The target is a bacterial STAS/SEC14 domain-containing protein: MPITYRVDAGEALILTTATGTLSDDDILAHKRALLDDPSVVPGMAELSDVRGVTELAVTTDGIRMFTSFDRTNARPDGRLAIVASEDFTFGTARMYQMGGAEDNVGVFRTVEEARDWLGLPTTE

The starting binder is a nanobody, numbered sequentially along its chain: QVQLVESGGGLVQAGGSLRLSCAASGSNFSDYIMGWYRQAPGKQRELVATINSEGMTLYADSVKGRFTISRDNAKNTVYLQMNSLKPEDTAVYYCRHVQEYDPNDDGYWGQGTQVTVSS

Modelled complex:
């Protein structure tokens, strides 16, 4: 499974991990799974760690479909923080962010930066 | 510091074409995402097209197939070729420049260039 997630009810947070080869269909399937999950509530934040991705098969058509999906199935106060340490994943995530998700999507190099942006506690 | 200057706007009849240019100074294009946004009177600013440092392009659904974004890194310039223009395309068009690999960069905006499409 290239994308897995769990819901942390204590932090009201979806924790997503992607590894291996990540494709357009993997991301769309993940977004559909979140819509169908009764523990995922409107406005819930997501932290998506993609540092384990070794191959990216995400296309510009895919990014457009992600943006269209988000508009149609809006989660208006839910933020998505993407953690990407490598340029190839970081750059693709930035294109997604710029493609119409800018207010609700953040792209970061570390989990600490992502948690800070989401307004979550970090290690003190 | 990055400065952006848009040009190429104007008045055109429906079905016509325009080419917008955005010249950047003070930085190298190779590490940036460049984009075109537009804002019609009384509406929110919306994405038109973006292009990253590797030439990957993304278009809004409303302009796909009619508009083409391109970049010339040697001239630090991004272009928007707008074909089959419609009155609905009337807006101020803004160029935007964002550091691709810097999570803290909010980017820079140009001053805007008016495009008016008459029916």
């Amino acid at each position: 499974m290239p994308i897995t997630y769990r819901v942390d009810a204590g932090e009201a947070l979806i924790l997503t991990t992607a590894t291996g080869t990540l494709s357009d269909d993997d991301i769309l399937a993940h977004k559909r799974a979140l819509l169908d999950d009764p523990s995922v509530v409107p406005g819930m934040a997501e932290l998506s760690d993609v540092r384990g991705v070794t191959e990216l098969a995400v296309t510009t058509d895919g990014i457009r479909m992600f943006t269209s999906f988000d508009r149609t199935n809006a989660r208006p106060d839910g933020r998505l923080a993407i953690v990407a340490s490598e340029d190839f994943t970081f750059g693709t995530a930035r294109m997604y962010q710029m493609g119409g998700a800018e207010d609700n999507v953040g792209v970061f190099r570390t989990v600490e930066e992502a948690r800070d942006w989401l307004g979550l506690p970090t290690t003190e | 510091q990055v400065q952006l200057v848009e040009s190429g706007g104007g008045l055109v009849q429906a079905g016509g074409s325009l080419r917008l240019s955005c010249a950047a100074s003070g930085s190298n294009f190779s590490d940036y995402i460049m984009g075109w946004y537009r804002q019609a009177p009384g509406k929110q600013r919306e994405l038109v097209a973006t292009i990253n440092s590797e030439g990957m392009t993304l278009y809004a659904d409303s302009v796909k197939g009619r508009f083409t974004i391109s970049r010339d890194n040697a001239k630090n310039t991004v272009y928007l070729q707008m074909n089959s223009l419609k009155p609905e395309d009337t807006a101020v068009y803004y160029c935007r420049h964002v550091q691709e690999y810097d999570p803290n960069d909010d980017g820079y905006w140009g001053q805007g260039t008016q495009v008016t499409v008459s029916s």

The site is largely helical. The target's Phe90, Gly91, Met95, Met98 and Gly99 offer a nonpolar surface, with the charges of Arg64, Asp87, Arg94, Glu102 and Arg109 around it. The binder meets it with Ile33 from CDR1, with CDR2 and nearby framework residues, and with much of CDR3. All the structures and binding outcomes here are computed predictions, and none has been measured.

In comparison to the starting design, the binder carrying Arg96→Gly and Glu100→Tyr shows a large loss of predicted affinity. Originally, Arg96 forms a salt bridge with the target's Glu102, while Glu100 rests against the target's Gly91 and makes a backbone hydrogen bond to Arg94. The variant has no reliable bound model. Glycine cannot keep the salt bridge, but either mutation could be responsible.

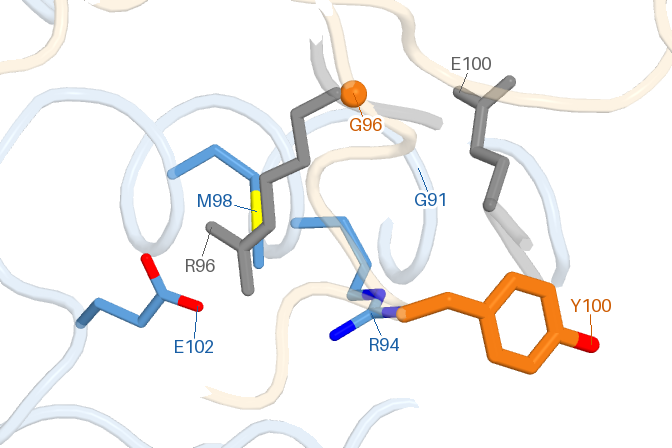
Arg96→Gly and Glu100→Tyr laid onto the earlier pose, with old side chains in gray, new ones in orange, and the target's Gly91, Arg94, Met98 and Glu102 in blue. In every panel, a dashed line is a polar contact in that particular model; the discussion ignores those that don't recur across predictions.

Consider Leu58→Arg with Pro103→Asn, a pair predicted to worsen binding. In CDR2, Leu58 lies against the target's Ile63, Arg64 and Gly99. Arginine gives up the Arg64 contact and hydrogen-bonds to Thr67 and the backbones of Met95 and Tyr96. In CDR3, Asn103 keeps proline's contact with the target's Phe90 and adds a bond to the Val107 backbone. New hydrogen bonds need not pay off, perhaps because burying a charge is costly, and here the binder's Glu100 and Asp105 also lose their backbone bonds to Arg94.

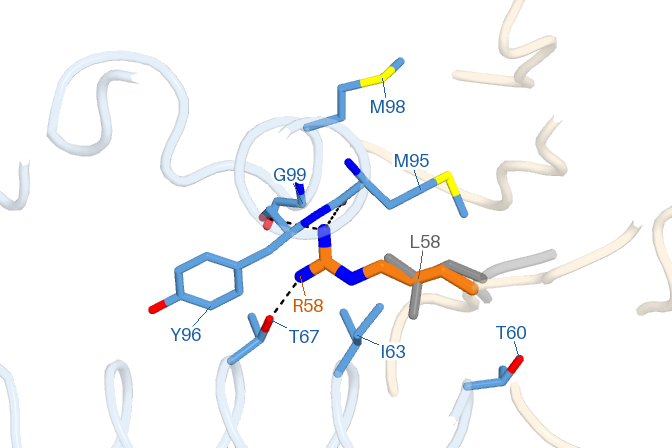
Leu58→Arg among the target's Ile63, Thr67, Met95, Tyr96 and Gly99.

Predicted binding strength for the Thr50→Ile and Pro103→Asn variant is higher than for the starting design. In CDR2, Thr50 only grazes the target's Met95 and Met98, whereas isoleucine sits firmly against both. Asn103 merely brushes the target's Phe90, Val107, Phe108 and Glu113. Better nonpolar packing against the methionines is a plausible explanation, although neither mutation is tested alone. Both are carried forward.

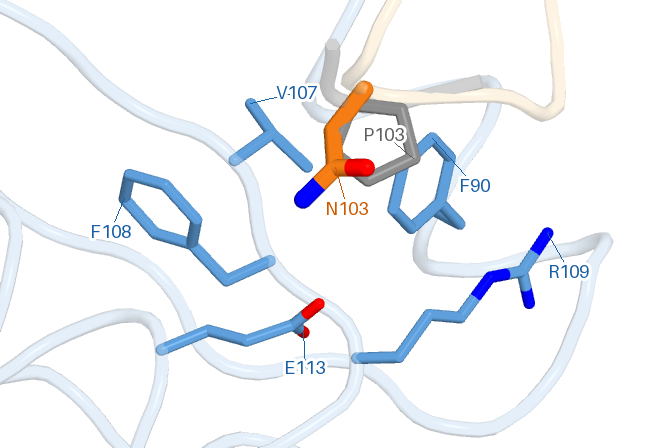
Pro103→Asn beside the target's Phe90, Val107, Phe108 and Glu113.

With Ile50→Phe in place, the binder is predicted to underperform the best design so far. The ring keeps the contact with the target's Met98 but trades Met95 for Gly99, which the binder's Leu47 stops touching. The shape of the side chain seems to matter here as well as its hydrophobicity.

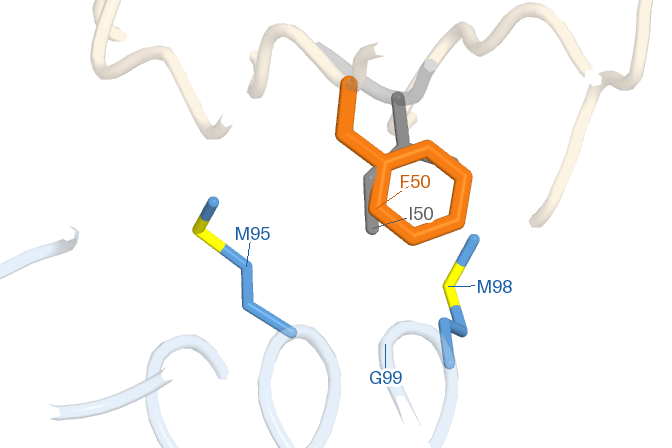
Ile50→Phe against the target's Met95, Met98 and Gly99.

Compared with the best design so far, the binder carrying Glu100→Lys shows a large drop in predicted affinity. Lysine still lies against the target's Gly91, so that contact does not explain the result. Charge may: the mutation replaces a negative side chain with a positive one in a loop that runs past the target's Arg94 and Arg109.

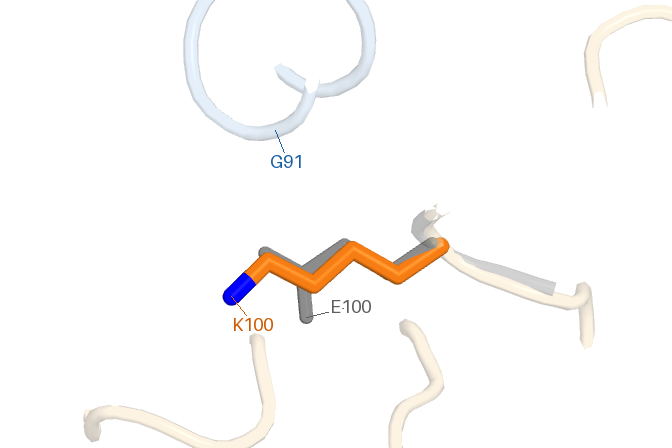
Glu100→Lys beside the target's Gly91.

Take Ile33→Glu with Asn103→Gly, which is expected to worsen binding greatly. Ile33 normally rests on the target's Arg94 and Met95, while Asn103 makes only light contacts. No trustworthy complex emerges for the variant. A carboxylate may suit the methionine surface poorly, and glycine may loosen CDR3, but we cannot separate these effects.

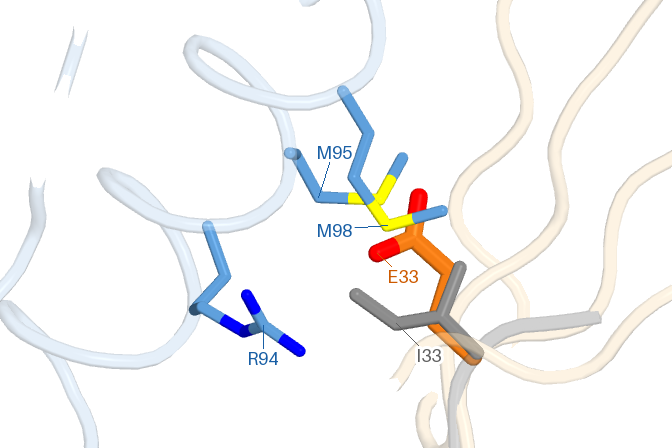
Ile33→Glu laid onto the earlier pose, near the target's Arg94, Met95 and Met98.

Predicted binding for the Ile33→Thr and Glu100→Tyr variant is far weaker than for the best design so far. Again the pose is too uncertain to read new contacts. Threonine offers less nonpolar surface to the target's Arg94 and Met95, and tyrosine replaces the acid beside Gly91 with a bulky ring. Either could contribute.

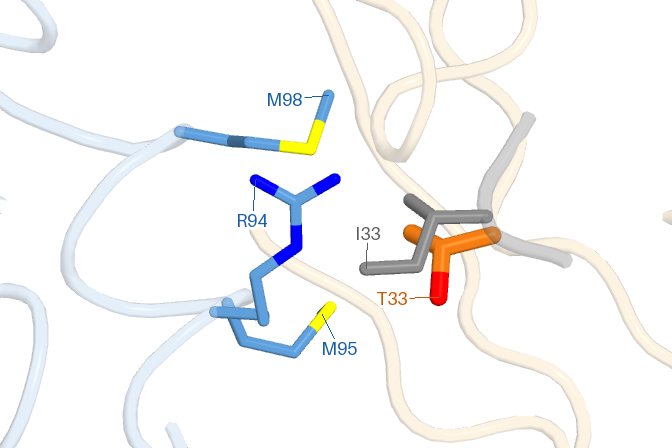
Ile33→Thr laid onto the earlier pose, near the target's Arg94, Met95 and Met98.

With Tyr101→Glu, the binder roughly matches the best design so far in predicted affinity. Tyrosine lies against the target's Asp87 and Gly91, with a backbone hydrogen bond to Arg109. Glutamate instead touches Phe90 and forms a salt bridge with Arg109, but also approaches the like charge of Asp87. Gains and costs may cancel, and tyrosine stays.

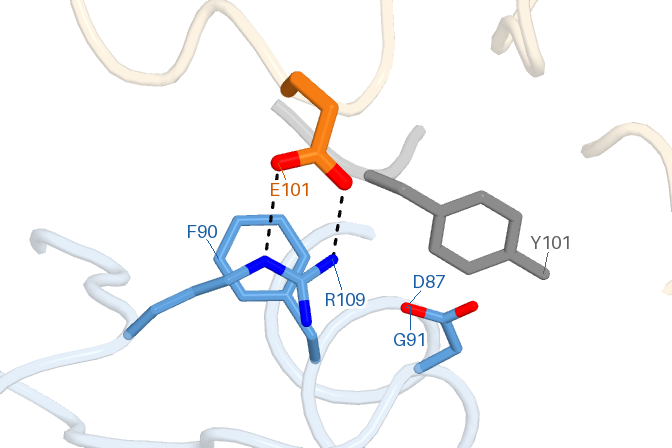
Tyr101→Glu among the target's Asp87, Phe90, Gly91 and Arg109.

Relative to the best design so far, the binder carrying Glu100→Val and Tyr101→His loses predicted affinity. Position 100 shifts from the target's Gly91 to Phe90. Histidine hydrogen-bonds to Arg109 but lacks tyrosine's contacts with Asp87 and Gly91. The binder's Gln99 also loses its backbone bond to Arg94, suggesting that CDR3 sits less well on this helix.

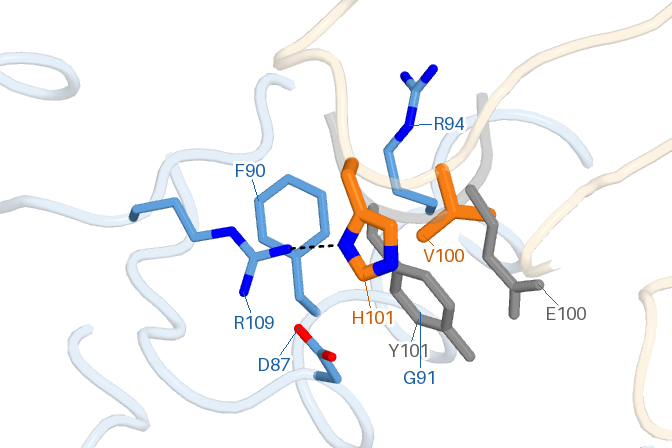
Glu100→Val and Tyr101→His near the target's Asp87, Phe90, Gly91, Arg94 and Arg109.

Now consider Glu100→Thr with Asp102→Gly, which tends to weaken predicted binding. Threonine keeps the contact with the target's Gly91 and gains a backbone bond to Arg109. Asp102 only skims the target's Phe90 and Arg94, and glycine only skims Arg109. The binder's Gln99 again loses its bond to Arg94, though Asp105 regains one. Removing both acids near the target's arginines may be the cost, or glycine may make the loop too flexible.

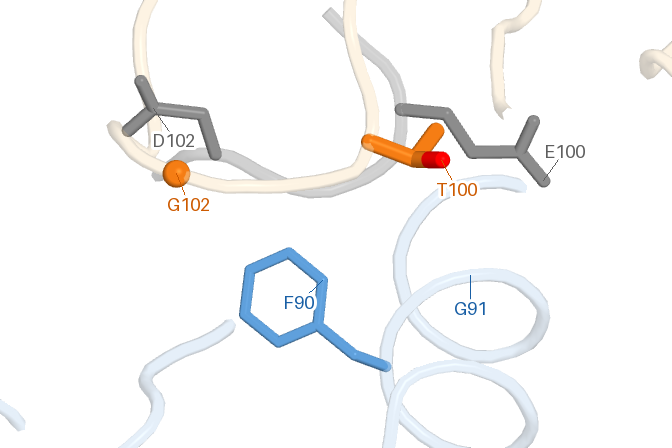
Glu100→Thr and Asp102→Gly near the target's Phe90 and Gly91.

Binding for the Thr57→Ile and Asp102→Ile variant is predicted to be stronger than for the best design so far. Before and after, position 57 just brushes the target's Thr60 and Met95, and position 102 just brushes Phe90 and Arg94. These contacts do not explain the gain, although the neighboring Leu58 shifts from the target's Met95 toward Arg64 and Gly99. Both mutations are kept, so an acid at binder position 102 appears dispensable.

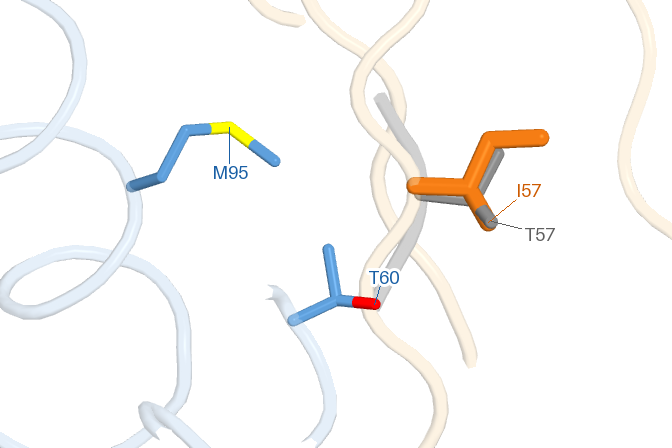
Thr57→Ile near the target's Thr60 and Met95.

With Met34→Leu in place, the binder is predicted to outperform the best design so far. Neither side chain at this CDR1 position makes lasting contact with the target. In nanobodies this residue usually points into the core, so leucine may help by supporting the loop that presents Ile33. It is carried forward.

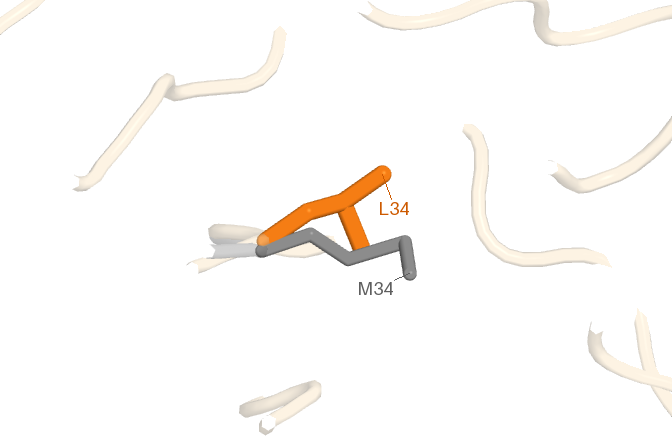
Met34→Leu, with no target residue close enough to be drawn.

Against the best design so far, the binder carrying Glu100→Tyr and Ile102→Gln shows a large loss of predicted affinity. Tyrosine still touches the target's Gly91 but lacks the backbone bond to Arg94 that Glu100 makes in the current model, and the binder's Tyr101 slips off Gly91. Glutamine, like isoleucine, hardly meets the target's Phe90 and Arg94. Every design with Tyr100 has fared very poorly, which casts suspicion on it, though it never appears alone.

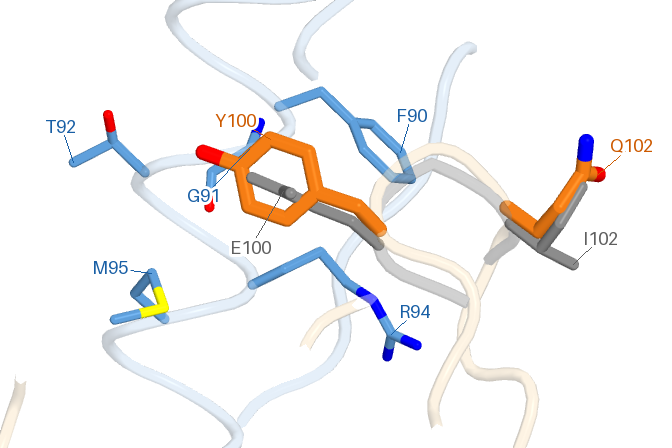
Glu100→Tyr and Ile102→Gln near the target's Phe90, Gly91 and Arg94.

Consider Ile33→Trp with Glu100→Ser, which is expected to weaken binding sharply. Tryptophan keeps the contact with the target's Met95 but exchanges Arg94 for Met98. Serine only grazes Phe90, Gly91 and Arg94, and the backbone bond is gone. Both positions thus lose their hold on Arg94, which may underlie the decline.

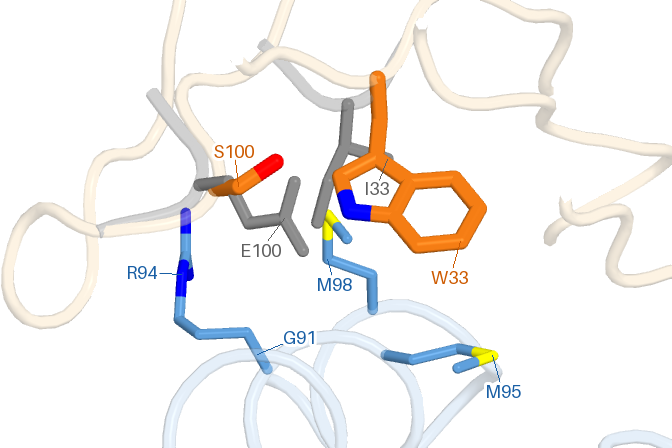
Ile33→Trp and Glu100→Ser near the target's Gly91, Arg94, Met95 and Met98.

Predicted binding strength for the Ile102→Val variant is about level with the best design so far. Both side chains are nonpolar and branched, and both sit at the fringe of the target's Phe90 and Arg94. The extra carbon seems to matter little, and isoleucine stays.

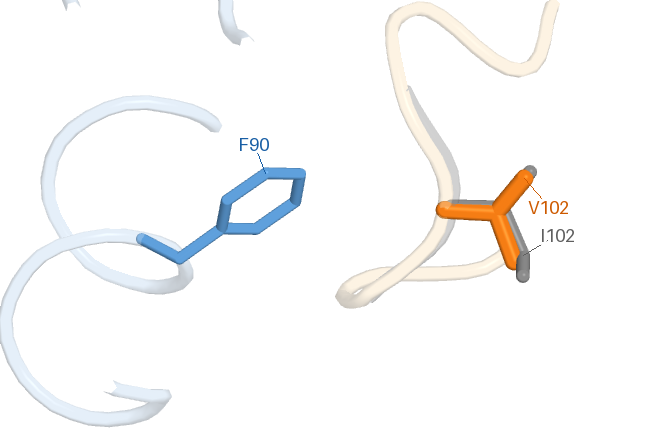
Ile102→Val near the target's Phe90.

With Ile33→Met and Glu100→Gln, the binder is predicted to fall short of the best design so far. Methionine keeps the contacts with the target's Arg94 and Met95 and adds Met98. Glutamine keeps both the Gly91 contact and the backbone bond to Arg94. Since the contacts survive, the loss may reflect glutamate's missing charge or methionine's greater flexibility.

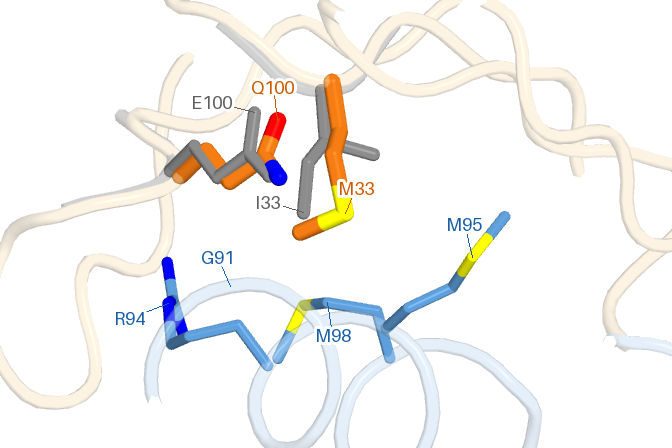
Ile33→Met and Glu100→Gln near the target's Gly91, Arg94, Met95 and Met98.

In comparison to the best design so far, the binder carrying Met56→Phe and Tyr101→Arg shows a loss of predicted affinity. In CDR2, Met56 nestles against the target's Thr59, Thr60 and Met95, whereas phenylalanine only brushes the last two. Arg101 forms a salt bridge with the target's Asp87 and keeps the backbone bond to Arg109, but leaves Gly91. The new ion pair apparently does not make up for the lost packing.

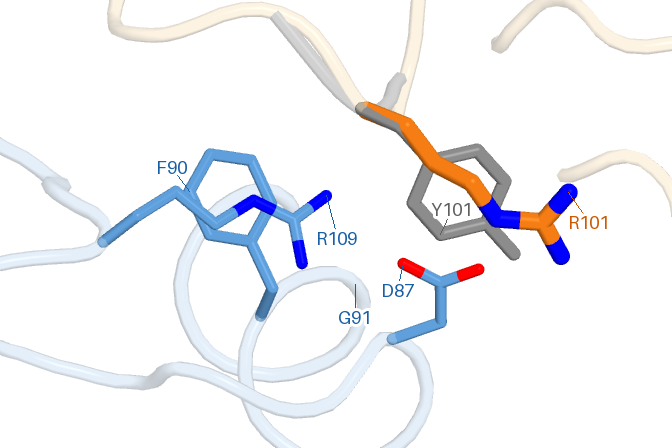
Tyr101→Arg among the target's Asp87, Phe90, Gly91 and Arg109.

The best design overall combines Met34→Leu, Thr50→Ile, Thr57→Ile, Asp102→Ile and Pro103→Asn. Its modelled interface is confident, and it is predicted to bind far better than the starting nanobody: QVQLVESGGGLVQAGGSLRLSCAASGSNFSDYILGWYRQAPGKQRELVAIINSEGMILYADSVKGRFTISRDNAKNTVYLQMNSLKPEDTAVYYCRHVQEYINNDDGYWGQGTQVTVSS

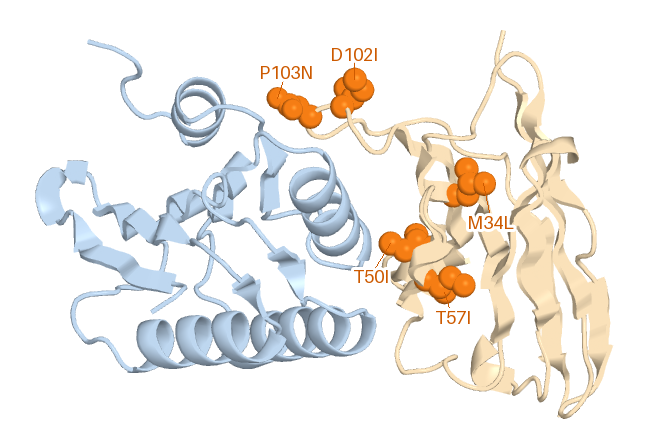
The final complex, with the target in pale blue, the binder in pale orange and the side chains that differ from the start as orange spheres.

For this target, the predictions favor medium-sized nonpolar side chains along the helix that bears Met95 and Met98. The binder supplies Ile33, Ile50, Met56 and Val98 there, with Leu47 and Leu58 against the target's Gly99. Designs with an aromatic ring at 33, 50 or 56, or a charge at 33 or 58, all fare worse, although only Phe50 is tested alone. Leucine is preferred to methionine at 34, away from the interface.

In CDR3, the predictions favor keeping Glu100 beside the target's Gly91 and Arg94. Every design that replaces it loses ground, and lysine alone is enough for a large loss. Binder position 101 accepts tyrosine or glutamate, and 102 accepts isoleucine or valine. The final model also has backbone bonds from Gln99, Glu100 and Asp105 to the target's Arg94, Asn103 against the target's Phe90, Phe108 and Glu113, and Asn104 bonded to its Gln97 and Val107. Salt bridges flank the site, including binder Arg96 to target Glu102 and binder Asp61 to target Arg64. The models favor preserving this arrangement, and give little support to trading snug packing for an extra hydrogen bond or ion pair.